A lone tryptophan lies among the helices that form this site on TtgW, a putative bacterial helix-turn-helix transcriptional regulator. The binder facing it is a 64-residue miniprotein.

Target sequence: MKADKSSARVTLDRNEWIEAAIDVLAEQGVQGMRIEVLAKNFGVTKGSFYWHFKDRQDLVDGVLQTWRDGRIRDIDKQTGASPGREREQLLHLIDVYGATRNRKGISIELAVREWARRDAQAAAIVEEVDSWRLQCTRQLFVRRGVSDEEAKSRSLLLYAYVFGQSLMACERYDPAIGELKRWIAELIVKE

Starting binder: MDDELEAFLAEFDRAPKSERRALAERMLARVEAEAPGLLPQSADYYRRKVRMALKRSELSQDDD

This is the structural model for those sequences.
Amino acid sequence: MKADKSSARVTLDRNEWIEAAIDVLAEQGVQGMRIEVLAKNFGVTKGSFYWHFKDRQDLVDGVLQTWRDGRIRDIDKQTGASPGREREQLLHLIDVYGATRNRKGISIELAVREWARRDAQAAAIVEEVDSWRLQCTRQLFVRRGVSDEEAKSRSLLLYAYVFGQSLMACERYDPAIGELKRWIAELIVKE
Amino acid sequence: MDDELEAFLAEFDRAPKSERRALAERMLARVEAEAPGLLPQSADYYRRKVRMALKRSELSQDDD
């Protein structure tokens, strides 16, 4: 076996610390992002954390920037593909937010938004991401032939619905809840 | 997919060291096959869980 000369091979690198923190955020919220807990979960030292980060705020900055960059990249992919298929793309977007298989992604989204209610840095990041998602979705509606004024309203309605829906405990409201949600999605995206 | 991740983690933890990478690669392939129907953050969550399991195995094994 070759001898390793770097502790980085037997410890977390900067990105791995950030990834670990994002998973904790998804499961426990921002209060669970503690250096001691992250270090213990991986059997590494707090000292190894300070090799990559000046302090906890530096980790927080990395988490928020990684989340922002990931959301921007994903929004670009989901709204910039398939010219001529804008309706299908809008319906798909609504569908993935409603699917129970996506609870973990929705949990991350909600954790960052709850954090943003109490933290100006997080709030600024959320505003930046939301500005971009609304702009990109508005363009999908415009490409479908909806006036720009109406497209602004529809993009707001779409995201108000998908985020609001994720907070509702309503799966047992009606045996045909999936059909009700499909009806709403069609209403949002109709010409 | 949550049940599939739970089953993977349990199997991974019981598996011999020599089999763990193959188990993780199969689970990642399943995540990628389902990713188009997943919210991107959900797909990322499953990818991270699998990668972190491999990292924990690397850090906690006697072979270092």

That tryptophan is the target's W67, which hydrogen-bonds to Q41 near the start of the binder's third helix. The helix continues past the target's acidic E27, D23, E19 and E16 toward nonpolar F42 and V10, while the binder loop before it meets the target's Y97, R101 and N102. Every structure and outcome here is computed, with a model's assessment of the interface standing in for experiment. Each round makes one change to the current lead, the best design so far.

What happens when the binder's M52, in the third helix, becomes phenylalanine?

Prediction: M52F ranks higher and becomes the current lead. Methionine lay against the target's E16 and F42, whereas the ring keeps F42 and settles against E19 and A20. A broad, rigid side chain probably covers this patch better, although the binder's L39 loses touch with the target's G105.

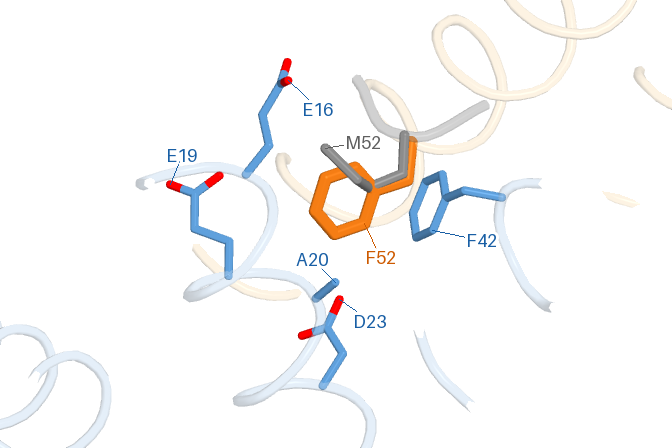
M52F beside the target's E16, E19, A20 and F42, with the old side chain gray, the new one orange and target residues blue. Throughout, dashed lines are the polar contacts of just the one model drawn; the text follows the consensus of the predictions, so the two can differ.

How does glutamine fare in place of the binder's Y46?

Prediction: Y46Q scores about level with the current lead and is not kept. This third-helix tyrosine only grazes the target's R101, and glutamine finds no lasting partner, so there seems little to lose.

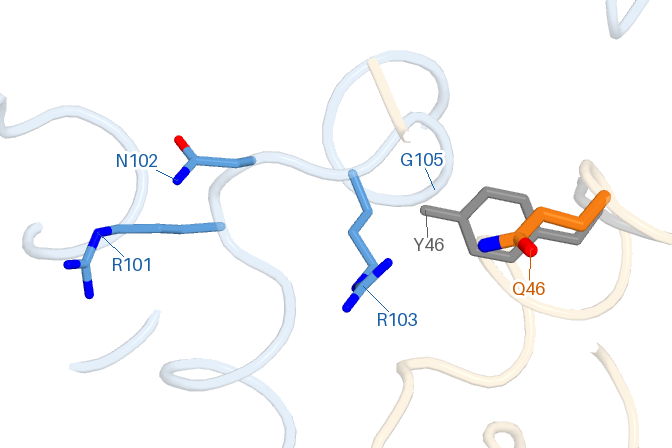
Y46Q with the target's R101, N102, R103 and G105.

What if R48, also in the binder's third helix, is shortened to asparagine?

Prediction: R48N is predicted to destabilize the complex severely. Arginine rests on the target's E19 and D23 and forms a salt bridge with D23. With asparagine, the model cannot place the binder reliably, which suggests that this acidic surface calls for length and positive charge.

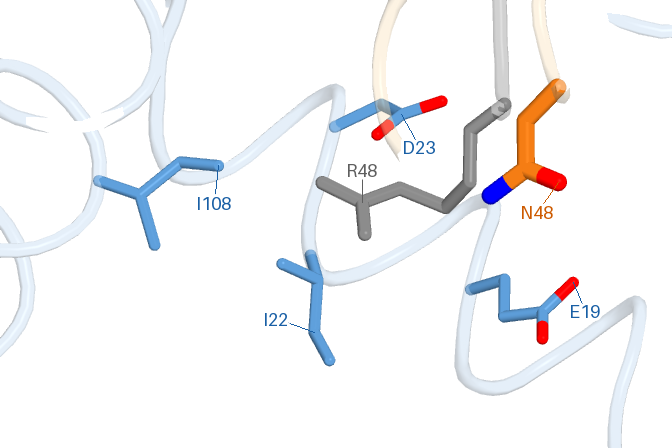
R48N with the target's E19, I22 and D23.

And methionine for L39, in the binder's loop?

Prediction: L39M leaves the ranking essentially unchanged, so leucine stays. Both side chains nestle against the target's V96, Y97 and I106. Methionine also reaches N102 and G105 and makes a backbone hydrogen bond to N102, but a longer list of contacts brings no advantage here.

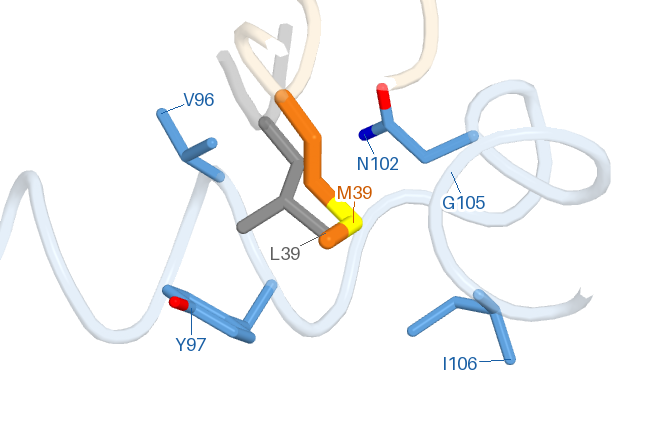
L39M with the target's V96, Y97, N102, G105 and I106.

What does an acid do at the binder's first position?

Prediction: M1E scores below the current lead. Methionine has no stable contact with the target, and glutamate merely brushes R101. Opposite charges might be expected to attract, and the contacts do not explain the loss.

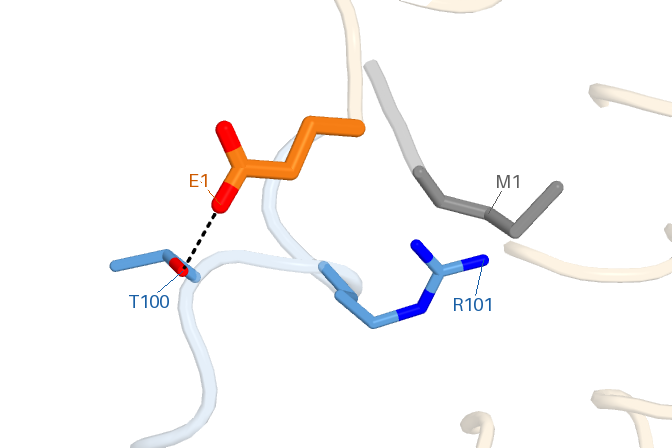
M1E near the target's T100 and R101.

What follows from swapping E4, in the binder's first helix, for asparagine?

Prediction: E4N is neutral and is set aside. Neither residue engages the target steadily, which fits the lack of effect from removing this charge.

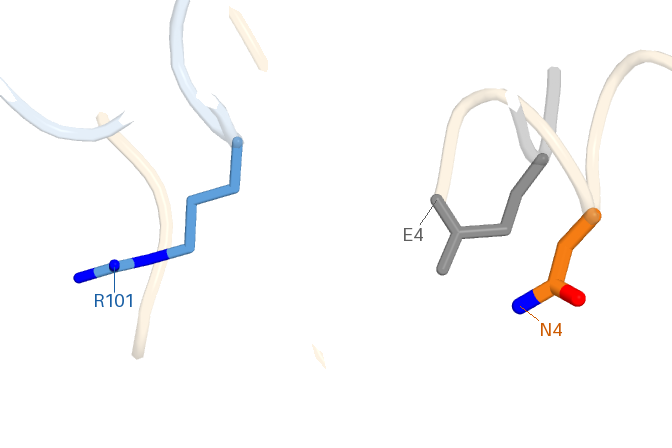
E4N near the target's R101.

How does tyrosine do at the binder's Q41?

Prediction: Q41Y is predicted to impair binding. Glutamine hydrogen-bonds to the target's W67 and E109 while lying against R71 and I108. Tyrosine gives these up for contact with G105 and a backbone hydrogen bond to D74, and the binder's L39 slips off the target's I106. The bulky ring seems unable to replace an amide that both donates and accepts hydrogen bonds.

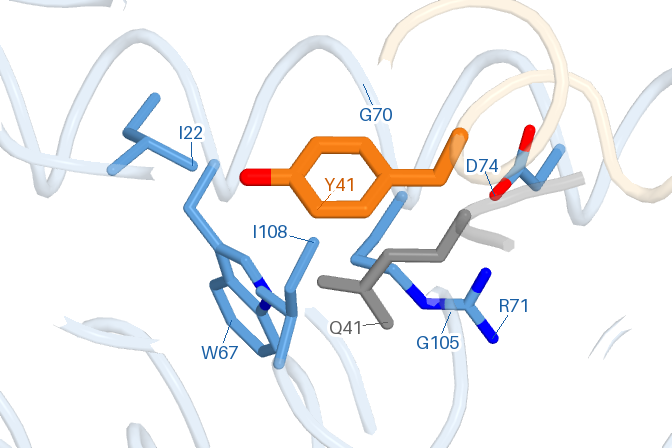
Q41Y with the target's W67, R71, D74, G105 and I108.

What about methionine at the neighboring binder residue, S42?

Prediction: S42M brings a large predicted loss. Serine sits against the target's N102 at the start of the third helix, and the variant has no dependable bound arrangement. A long side chain may simply not fit so close to the target's loop.

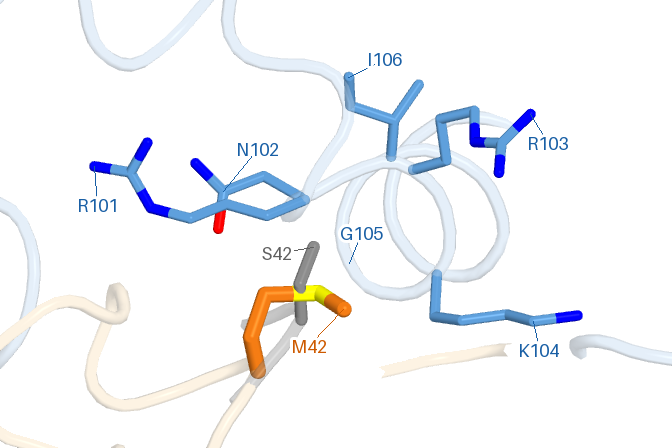
S42M with the target's N102, K104 and G105.

What comes of replacing the binder's K49 with glutamine?

Prediction: K49Q is predicted to stabilize the complex and takes over as the current lead. This third-helix position trades a salt bridge to the target's E27 for a hydrogen bond to D23, and the binder's R56 gains a hydrogen bond to the backbone of the target's N41. Exposed salt bridges are often worth little, so the amide may seat the helix better at small cost.

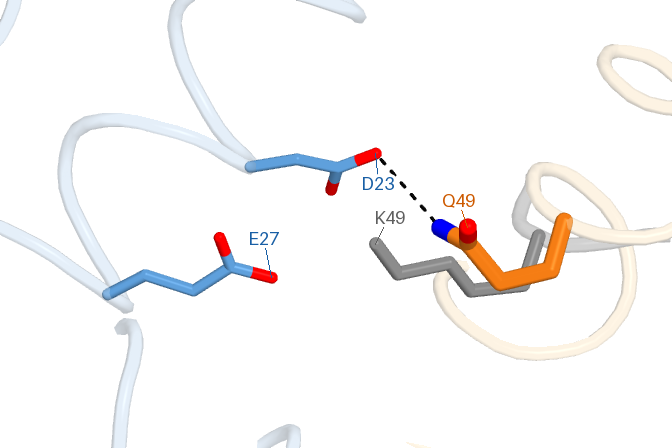
K49Q with the target's D23 and E27.

What if the binder's Q41 keeps its amide but loses a carbon?

Prediction: Q41N ranks lower. Glutamine's hydrogen bonds to the target's W67, R71, E109 and G105 backbone give way to contact with G70 and a backbone hydrogen bond to D74. The binder's L39 also leaves the target's Y97 and I106. Taken with the tyrosine result, this suggests that the site needs both the amide and glutamine's reach.

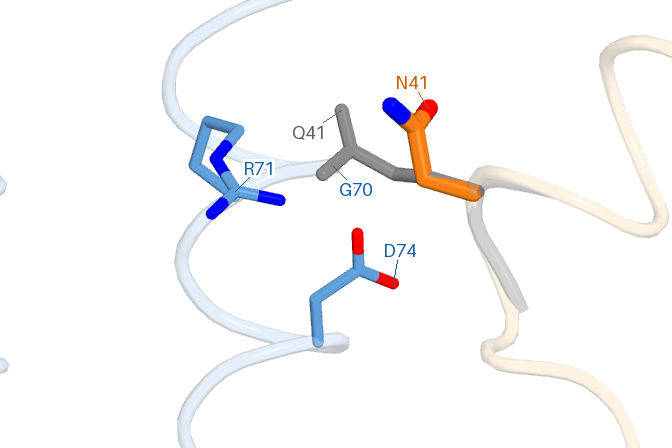
Q41N with the target's G70, R71 and D74, the old binder overlaid on the new pose.

How does the design respond to glycine at K55, late in the binder's third helix?

Prediction: K55G scores far below the current lead. Lysine forms a salt bridge with the target's E16, hydrogen-bonds to the T11 backbone and lies along L12. Glycine has no side chain for these jobs and tends to weaken helices. Either effect could explain why the model no longer settles on a placement.

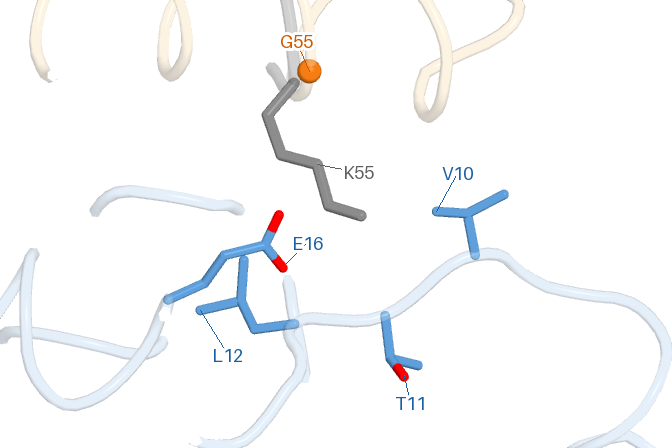
K55G with the target's V10, T11, L12 and E16, the variant overlaid on the earlier design's pose.

What does leucine do in place of R51, one turn earlier in the binder?

Prediction: R51L is predicted to impair binding sharply. Arginine's salt bridge to the target's E19 disappears, and leucine makes no regular contact. The binder shifts, with its R56 releasing the target's N41 and its L59 leaving T11. A nonpolar residue appears poorly matched to this acidic edge.

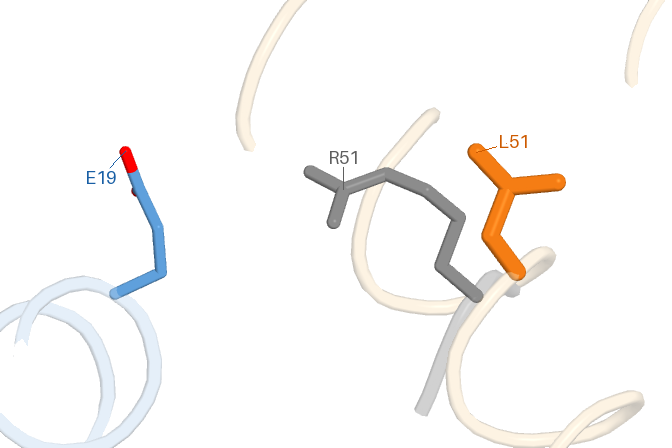
R51L with the target's E19.

What happens when A24, in the binder's second helix, grows to valine?

Prediction: A24V yields a predicted gain and is carried forward as the current lead. Neither residue holds a contact with the target, so the effect is presumably indirect, perhaps through the binder's own packing. The binder's Y45 gains contact with the target's A26 and a hydrogen bond to E27, and its D2 meets K104. Meanwhile R56 loses its bond to the target's N41 and R51 its bridge to E19, so that bridge alone may not explain the previous round.

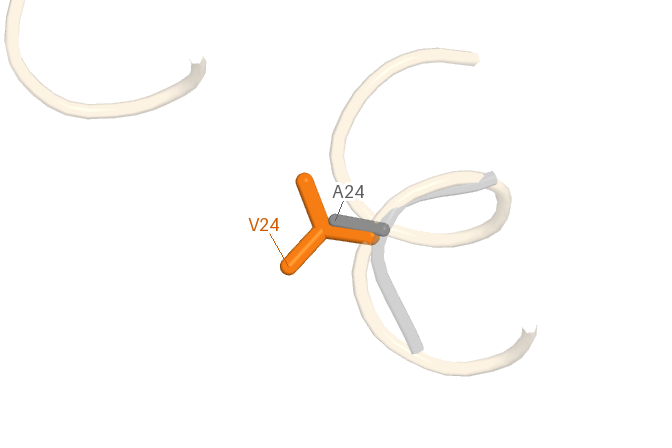
A24V, with no target residue near enough to be drawn.

How does methionine compare with L59, near the end of the binder's third helix?

Prediction: L59M ranks below the current lead. Leucine fits against the target's V10, T11, F42 and V44. Methionine exchanges V44 for L12, and the binder's K55 stops resting on the target's E16. Leucine's branched shape probably suits this nonpolar patch better.

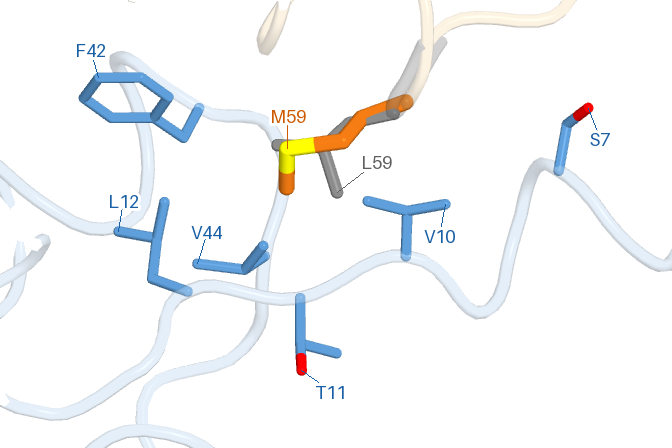
L59M with the target's V10, T11, L12, F42 and V44.

And the same substitution at L38, in the binder's loop?

Prediction: L38M makes no clear difference and is not adopted. The contact moves from the target's R101 to N102. The binder's E4 gains a salt bridge with R101, while its L39 gives up V96 and N102 and picks up G105. These rearrangements may offset one another.

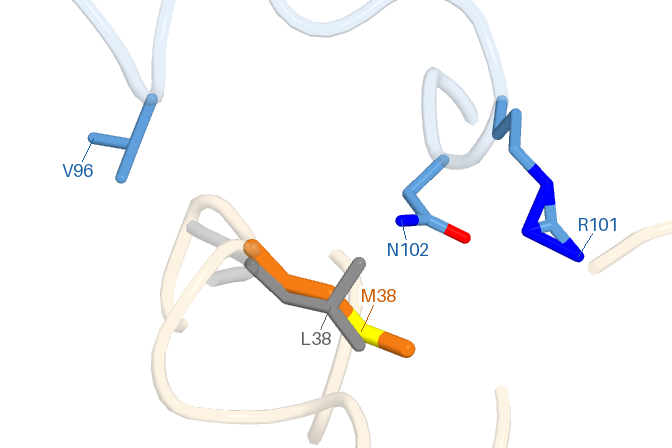
L38M with the target's V96, R101 and N102.

What if the binder's F52 returns to methionine?

Prediction: F52M produces a large predicted loss. The ring spans the target's E16, E19, A20 and F42, of which methionine keeps only F42. Farther off, the binder's Y45 leaves the target's A26 and its D2 leaves K104. As in the first round, the aromatic side chain appears to seat the helix better.

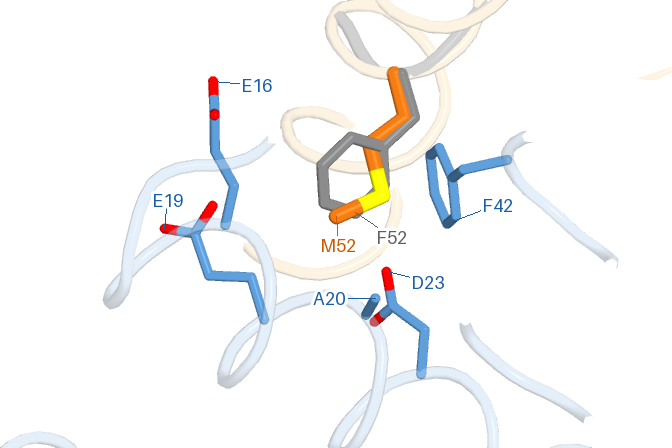
F52M with the target's E16, E19, A20 and F42.

How does isoleucine fare at the binder's L38?

Prediction: L38I ranks alongside the current lead, which stays as it is. Like methionine, isoleucine touches the target's N102 instead of R101, and the binder's F52 loses contact with E16. This loop position seems tolerant of similar nonpolar shapes.

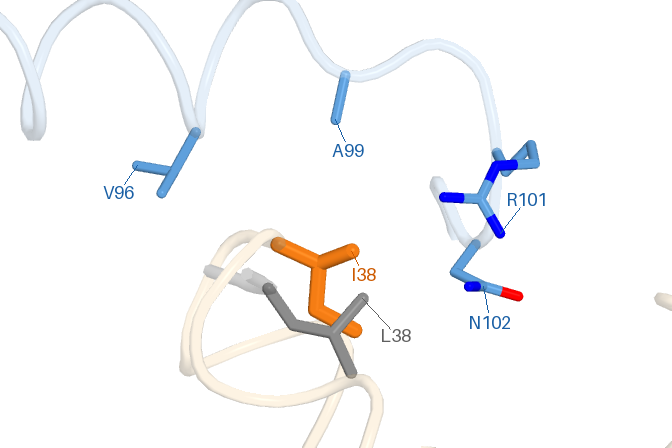
L38I with the target's V96, R101 and N102.

The best design overall carries M52F, K49Q and A24V. It ranks far above the starting binder, and its interface is predicted with confidence.

Final binder: MDDELEAFLAEFDRAPKSERRALVERMLARVEAEAPGLLPQSADYYRRQVRFALKRSELSQDDD

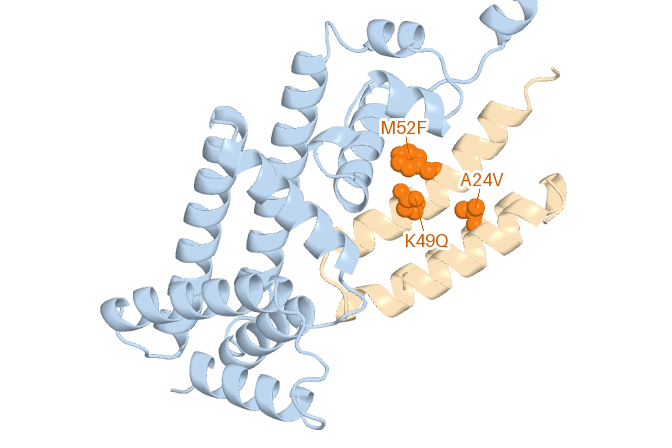
The whole final complex, with the target pale blue, the binder pale orange and side chains that differ from the start as orange spheres.

What does this target want from a binder?

The predictions favor a helix that pairs long polar side chains with well-fitted nonpolar ones. At one end, binder position 41 does best with glutamine, which reaches the target's W67 and E109, and position 42 with a small serine beside N102 and G105. Just before them, leucine or methionine at 39 covers the target's V96, Y97 and I106.

Along the target's acidic stretch, the favored binder residues are R48 facing D23, K55 facing E16 and R51 near E19, though that last salt bridge does not persist. Positive charge is not preferred everywhere, since glutamine outranks lysine at 49. Around the target's F42, the predictions favor an aromatic ring at binder position 52 and a branched leucine at 59. Valine at 24 helps from outside the interface, while positions 4, 38 and 46 tolerate the changes tried.

The changes to avoid, by these predictions, are shortening or enlarging Q41, adding bulk at 42, replacing the basic residues at 48, 51 or 55 with short or nonpolar ones, and putting methionine at 52 or 59. Glutamate at position 1 is also disfavored, for no evident reason.